A glutamate on a strand of the target, a DUF3293 domain-containing protein from Thioalkalivibrio, lay beneath the CDR3 loop of the starting nanobody and hydrogen-bonded to both its backbone and a serine side chain. All structures and effects on binding described here were computed, and none was measured.

Target sequence: MYAAAHYRVQLPPGPTGSLHTAATTLDLRIGEPHAELARQLSARGHARITLITAHNPFSRPSGATENARRQEQLRATITSAGRPAWPATSGDPDGEWPEEPGFGIPDLPPAIRDHWLEKFEQNAVVECEPPRAPELVWHPRLRSGPGP

Starting nanobody: QVQLQESGGGLVQPGSSLRLSCAASGFTFSDHPMHWVRQAPGKGPEWVSIIAVNGKFANYATSVKGRFSISRDNPSKTLYLQMNSLRPEDSAVYYCARVREEEAPFSLARPPPYYRGQGTQVTVSS

Computed backbone of the complex, before any changes:
Amino acid sequence: MYAAAHYRVQLPPGPTGSLHTAATTLDLRIGEPHAELARQLSARGHARITLITAHNPFSRPSGATENARRQEQLRATITSAGRPAWPATSGDPDGEWPEEPGFGIPDLPPAIRDHWLEKFEQNAVVECEPPRAPELVWHPRLRSGPGP
Amino acid sequence: QVQLQESGGGLVQPGSSLRLSCAASGFTFSDHPMHWVRQAPGKGPEWVSIIAVNGKFANYATSVKGRFSISRDNPSKTLYLQMNSLRPEDSAVYYCARVREEEAPFSLARPPPYYRGQGTQVTVSS
């Protein structure tokens, strides 16, 4: 029986002067609202977080070297767009499958999210806008591909 | 309750074709991407294909691309897999699947936890 996947994101220290903005690591689960994430995002001036990877495009396993290259491409794309790329992982709480690296991106506009899902050939991202629970957001073509 | 029932498997010779079907119930079929996964004896599950909610976009594992075709008919709540140019290494139990979204990894490169049926056996033997 699979345990529910967990999504871990590392938030850097926030703005000076707040007791609740020290660097922190948060564990998220789809379908479970997360009050501490809401506080930590708000304290940093953010309303939403998107977790994305470039590993294994469209679920096709790739070798470690190619996945590392793709992940660096993603990191560079995020930072060139002027956005933070917070370290993130997804995994099994019981450790039964390997953790998969990704990035957490605060306040990523949906149009850019969808463009990067296409660019990096990923089936889905995890996105959370508190107080809503984290959710899986499918690639735009998987949700509503081109009409006839 | 999510129910998926596969059919259409059988024993065939290499180079043959088969068409698998899957009847779905217990959820809004047209709201979910659907998958085929397979499992050969003594091996872990292997993702085969995904199809978009409207049926207009699909992706395939490298091992089957160009030979297999996934399709769906939303009014009849049915998923299909057309398998052409079958090889002995395609021998497996094939499962119709919907991702359990709360348990899915980022990339879905590994078979994520699925709702799935009992499967249908495909055996390709010379």

Numbering is sequential along each chain and follows no antibody scheme. All substitutions were in the binder, and each mutant was made from and compared with the incumbent, the best design up to that point.

The first mutant combined E101M and S107Q in CDR3. E101 had touched target L136 and hydrogen-bonded to W138, while S107 had bonded to target S59 and the glutamate, E100. Predicted binding was greatly reduced. No reliable complex emerged, so crowding by the longer glutamine was only a possible explanation.

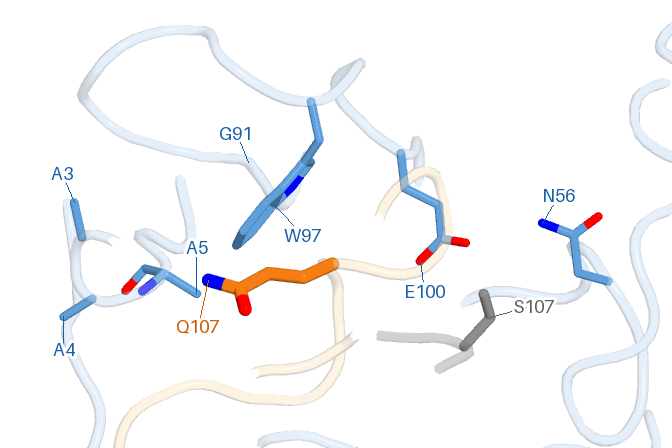
S107Q overlaid on the earlier pose near target N56 and E100, with the old side chain gray, the new one orange and target residues blue. The close-ups each come from a single predicted structure, whose polar contacts are dashed; some don't hold up in repeat predictions, and the text doesn't count them.

A52V, E103L and L108N replaced residues that had contacted, respectively, target L142, A4, and both S59 and W138. The mutant scored far below the incumbent. It could not be placed with confidence, although a polar asparagine plausibly suited the target tryptophan less than leucine did.

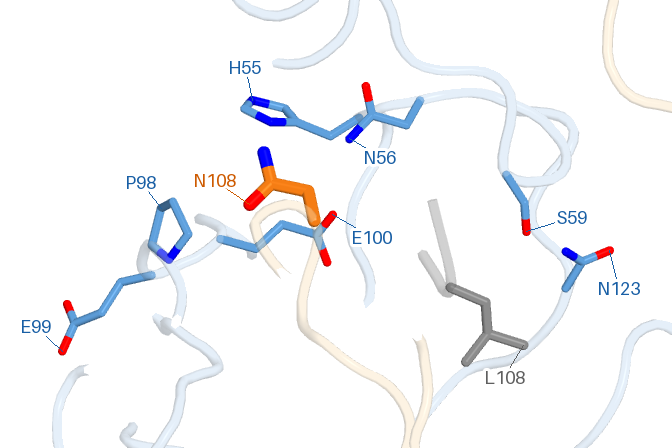
L108N overlaid on the earlier pose near target H55, S59 and N123.

P105T and P112A removed CDR3 prolines, the former grazing target Y7, S90 and E100 and the latter Y2. Predicted binding was improved, and both were kept. T105 hydrogen-bonded to target E100 and, through its backbone, to Y7, and also touched G91, whereas A112 remained peripheral. The new hydroxyl was a likely contributor, though its effect was not isolated.

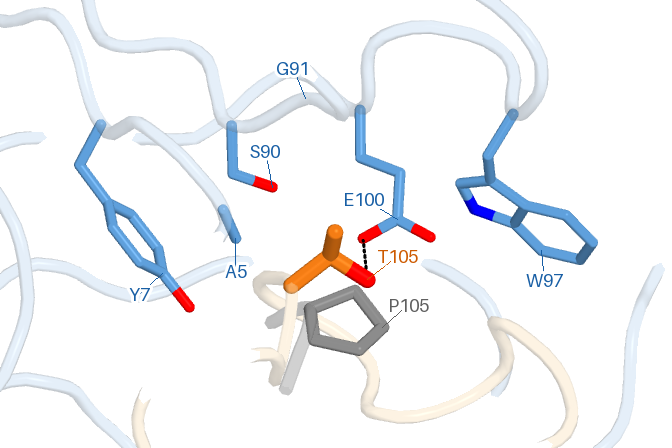
P105T beside target Y7, G91 and E100.

K56N changed a CDR2 lysine that had brushed target P146, and P111V a proline that had rested on target W97 and bonded through its backbone to Y2. Predicted affinity increased greatly, making this the incumbent. N56 of the binder stayed marginal and V111 held no stable contact, while binder L108 gained target L136, P113 gained Y2, and T105 lost its bond to Y7. These shifts did not readily explain so large a gain.

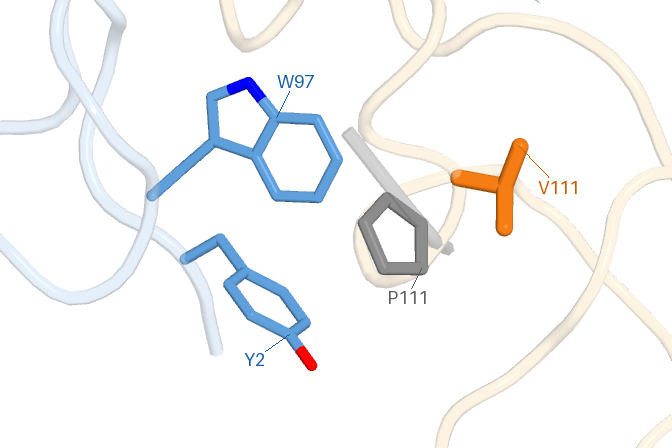
P111V near target Y2 and W97.

F57Y, E103L and F106L came together. F57 had lain against target R141 and L142, E103 against Y2, and F106 in a pocket including Y7, L51, I52 and T53. The set was predicted to boost binding and was carried forward. Y57 additionally reached target P146, L103 stayed on Y2, and L106 touched less of the pocket but reached V126. Leucine may have suited both nonpolar surfaces, but credit could not be divided.

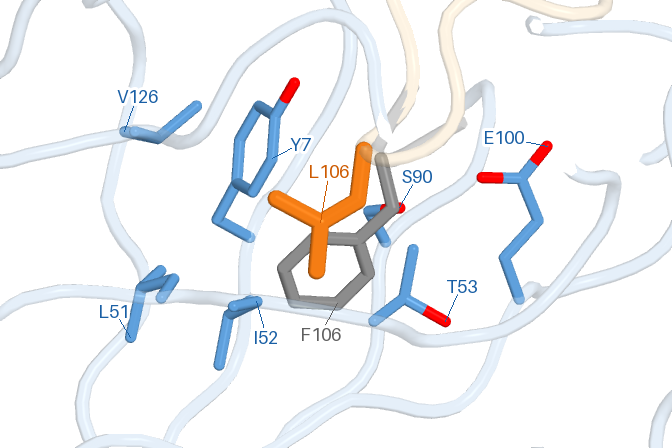
F106L among target Y7, L51, I52, T53 and V126.

The reversions Y57F and L103E, at those same contacts, were combined with R110P. R110 had lain against target Y2 and W97 and formed salt bridges with D92 and E96. Predicted affinity decreased sharply. F57 kept its partners, but E103 left target Y2 and P110 touched only P61, suggesting that lost charge pairing was costly.

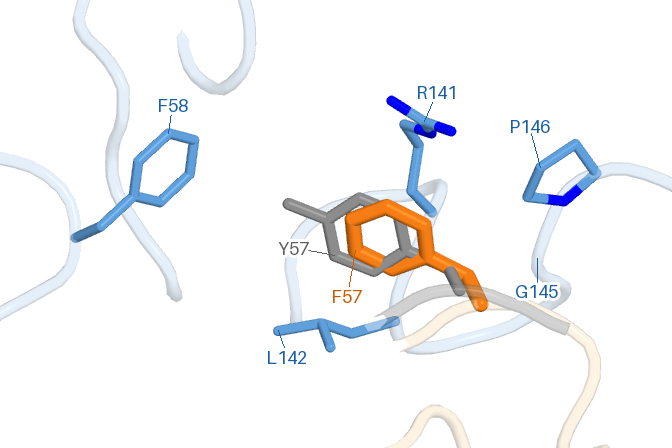
Y57F beside target R141, L142 and P146.

Y57F, beside target P146, was next paired with T105S, at a threonine that had touched target S90 and G91 and bonded to E100. This mutant scored below the incumbent. S105 kept the hydrogen bond but lost the packing, and F57 lost target P146, so the threonine methyl, the tyrosine hydroxyl or both probably contributed.

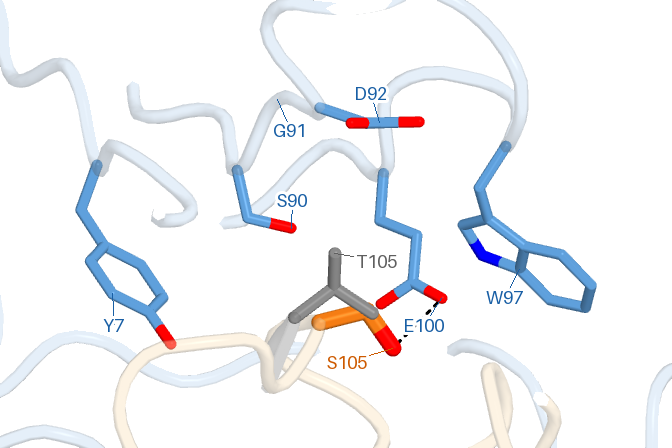
T105S near target S90, G91 and E100.

T105P and R110P replaced the side chains bonded to target E100 and to D92 and E96, respectively. Predicted binding was strongly reduced. P105 lay against target W97, and P110 against S59 and P61. Proline supplied neither hydroxyl nor charge and may also have constrained the loop.

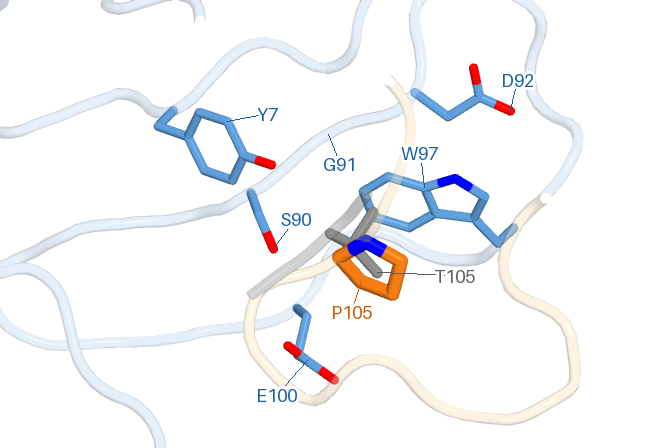
T105P near target S90, W97 and E100.

A104V altered a residue whose backbone had bonded to target Y7, and T105A the threonine at S90, G91 and E100. The pair was predicted to diminish binding greatly. No dependable pose was found; added bulk at 104 and the missing hydroxyl at 105 were both plausible causes.

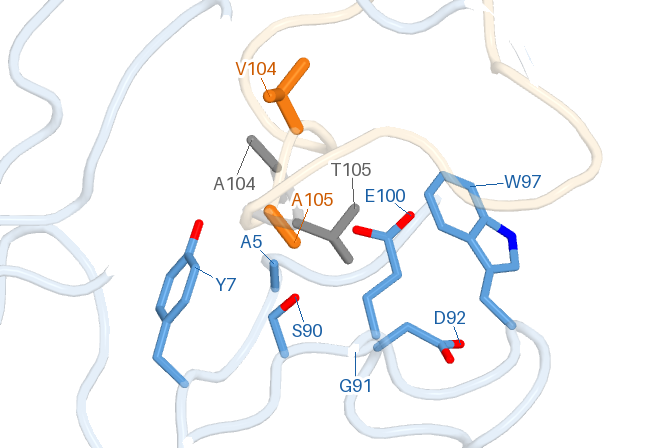
T105A and A104V near target A5, Y7 and E100.

V99Y and S107K enlarged a valine resting on target W138 and a serine hydrogen-bonded to target N56, S59 and E100. The mutant scored far below the incumbent. Its placement was uncertain, and either larger side chain may have lacked room.

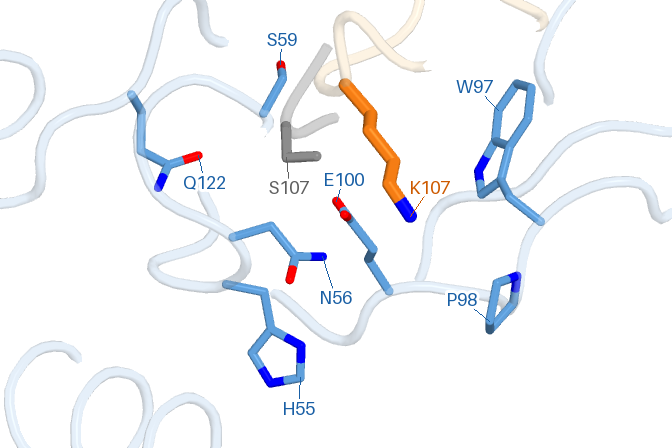
S107K near target N56, S59 and E100.

E102T changed a residue paired backbone to backbone with target A5, and L106W the leucine in the pocket. Predicted affinity decreased markedly. Yet T102 kept that pairing, and W106 spread across more of the pocket and bonded to the backbone of target L51, though it did not reach V126. The contacts did not clearly explain the loss; the bulky ring may have strained the fit.

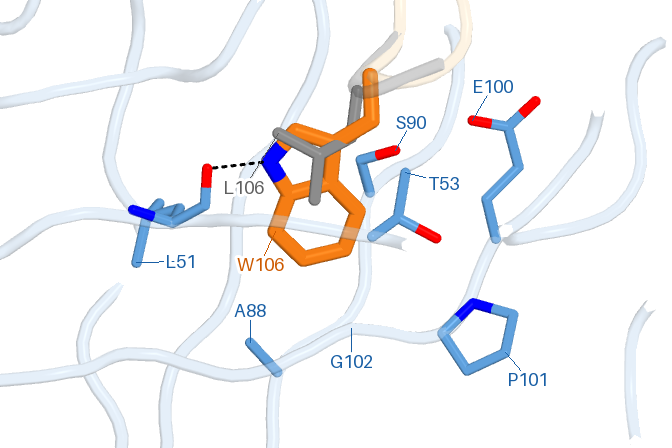
L106W among target L51, T53, A88 and P101.

L103E and R110P were then made with Y57 retained. Both old residues had touched target Y2, and R110 also D92, E96 and W97. Predicted binding was again greatly reduced. E103 still met target Y2, but P110 met only W97. Losing the salt bridges while adding negative charge near an acidic patch was the likely reason.

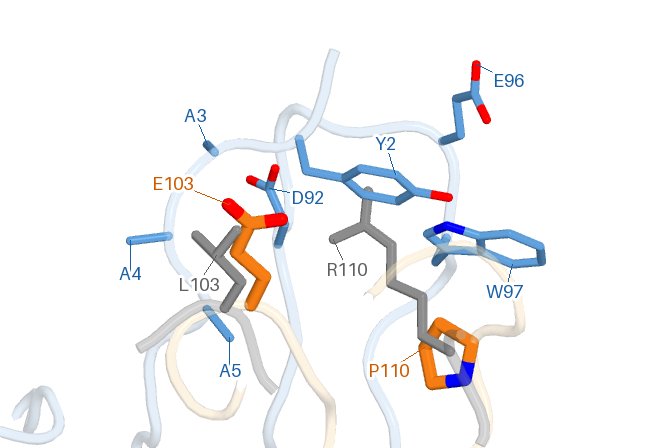
R110P and L103E near target Y2, D92, E96 and W97.

N54D, T105G and A109S replaced, respectively, residues bonded to the target S144 backbone, bonded to E100, and nestled among N56, S59, P61 and W97. Together they were predicted to diminish binding substantially. D54 bonded to the target G145 backbone and S109 to N56, but S109 lost P61 and W97, and G105 made only glancing contact. The new polar bonds apparently could not offset the lost contacts.

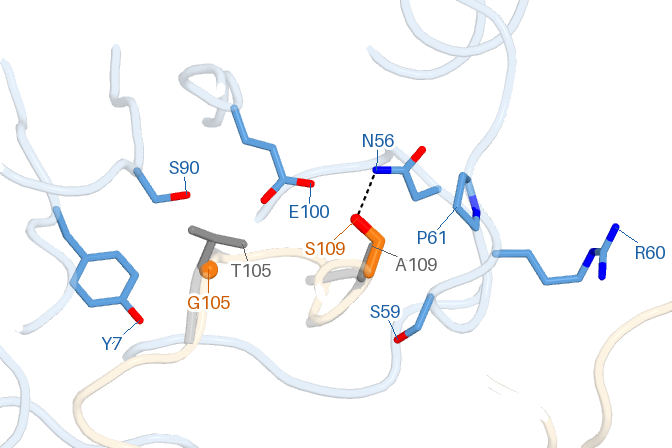
A109S and T105G near target N56, P61, S90 and E100.

Y57F, at the contact with target P146, was joined by S107R, at the serine bridging target N56 and E100. The mutant scored far below the incumbent. R107 formed a salt bridge with target E100 but lost N56, while T105 lost its own E100 bond, L106 lost V126 and F57 lost P146. The long arginine probably displaced its neighbours despite its complementary charge.

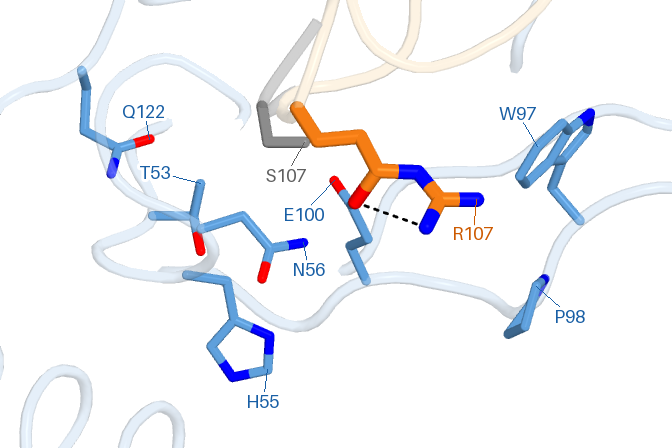
S107R near target H55, N56 and E100.

L106Y and R110Y placed tyrosines where leucine had filled the pocket and arginine had paired with target D92 and E96. Predicted affinity decreased steeply. Y106 bonded to the target T89 backbone but lost its own backbone bonds to S90 and E100, and Y110 lay on target W97, P98 and E100 without salt bridges. Aromatic packing seemed a poor replacement for those polar anchors.

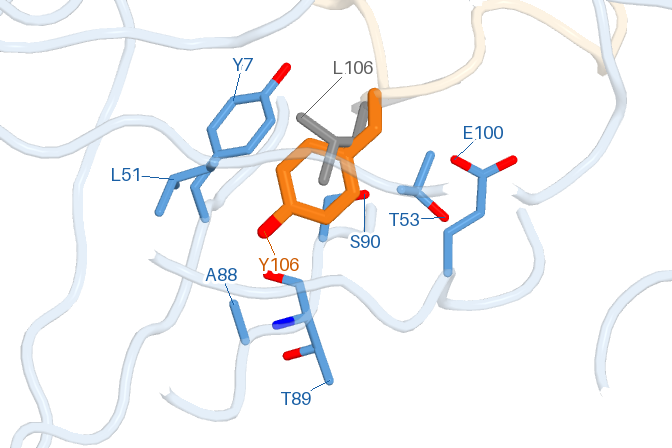
L106Y among target Y7, L51, T89 and S90.

L103F and R110D changed the leucine on target Y2 and the arginine at the acidic patch. Predicted binding was greatly reduced. F103 extended to target A3 and A4, but D110 merely skimmed W97, probably because D92 and E96 now repelled it.

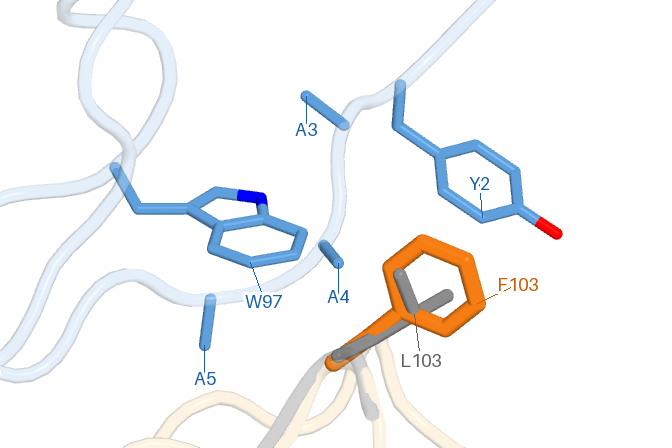
L103F beside target Y2, A3 and A4.

The best design overall was the fifth mutant, which carried K56N, F57Y, E103L, P105T, F106L, P111V and P112A. Its interface was modelled with confidence, and its predicted binding was greatly improved over the start.

Final sequence: QVQLQESGGGLVQPGSSLRLSCAASGFTFSDHPMHWVRQAPGKGPEWVSIIAVNGNYANYATSVKGRFSISRDNPSKTLYLQMNSLRPEDSAVYYCARVREELATLSLARVAPYYRGQGTQVTVSS

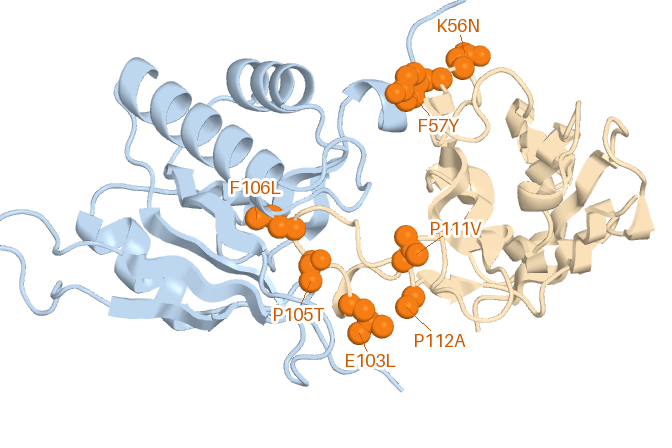
The final complex, with the target pale blue, the binder pale orange and side chains that differ from the start as orange spheres.

The predictions favored an interface carried by binder residues 105 to 110. Threonine at 105 and serine at 107 supplied compact hydroxyl partners for target E100, and leucine at 106 occupied the pocket reaching V126. Leucine at 108 covered target L136 and W138, alanine at 109 fitted against P61 and W97, and arginine at 110 paired with D92 and E96. On the flanks, binder L103 met target Y2, and CDR2, with tyrosine at 57, covered the target surface around L142. Because substitutions always came in groups, each preference remained an inference. The predictions disfavored designs with long side chains at 107, tryptophan or tyrosine at 106, no hydroxyl at 105 or no positive charge at 110, even where new contacts formed.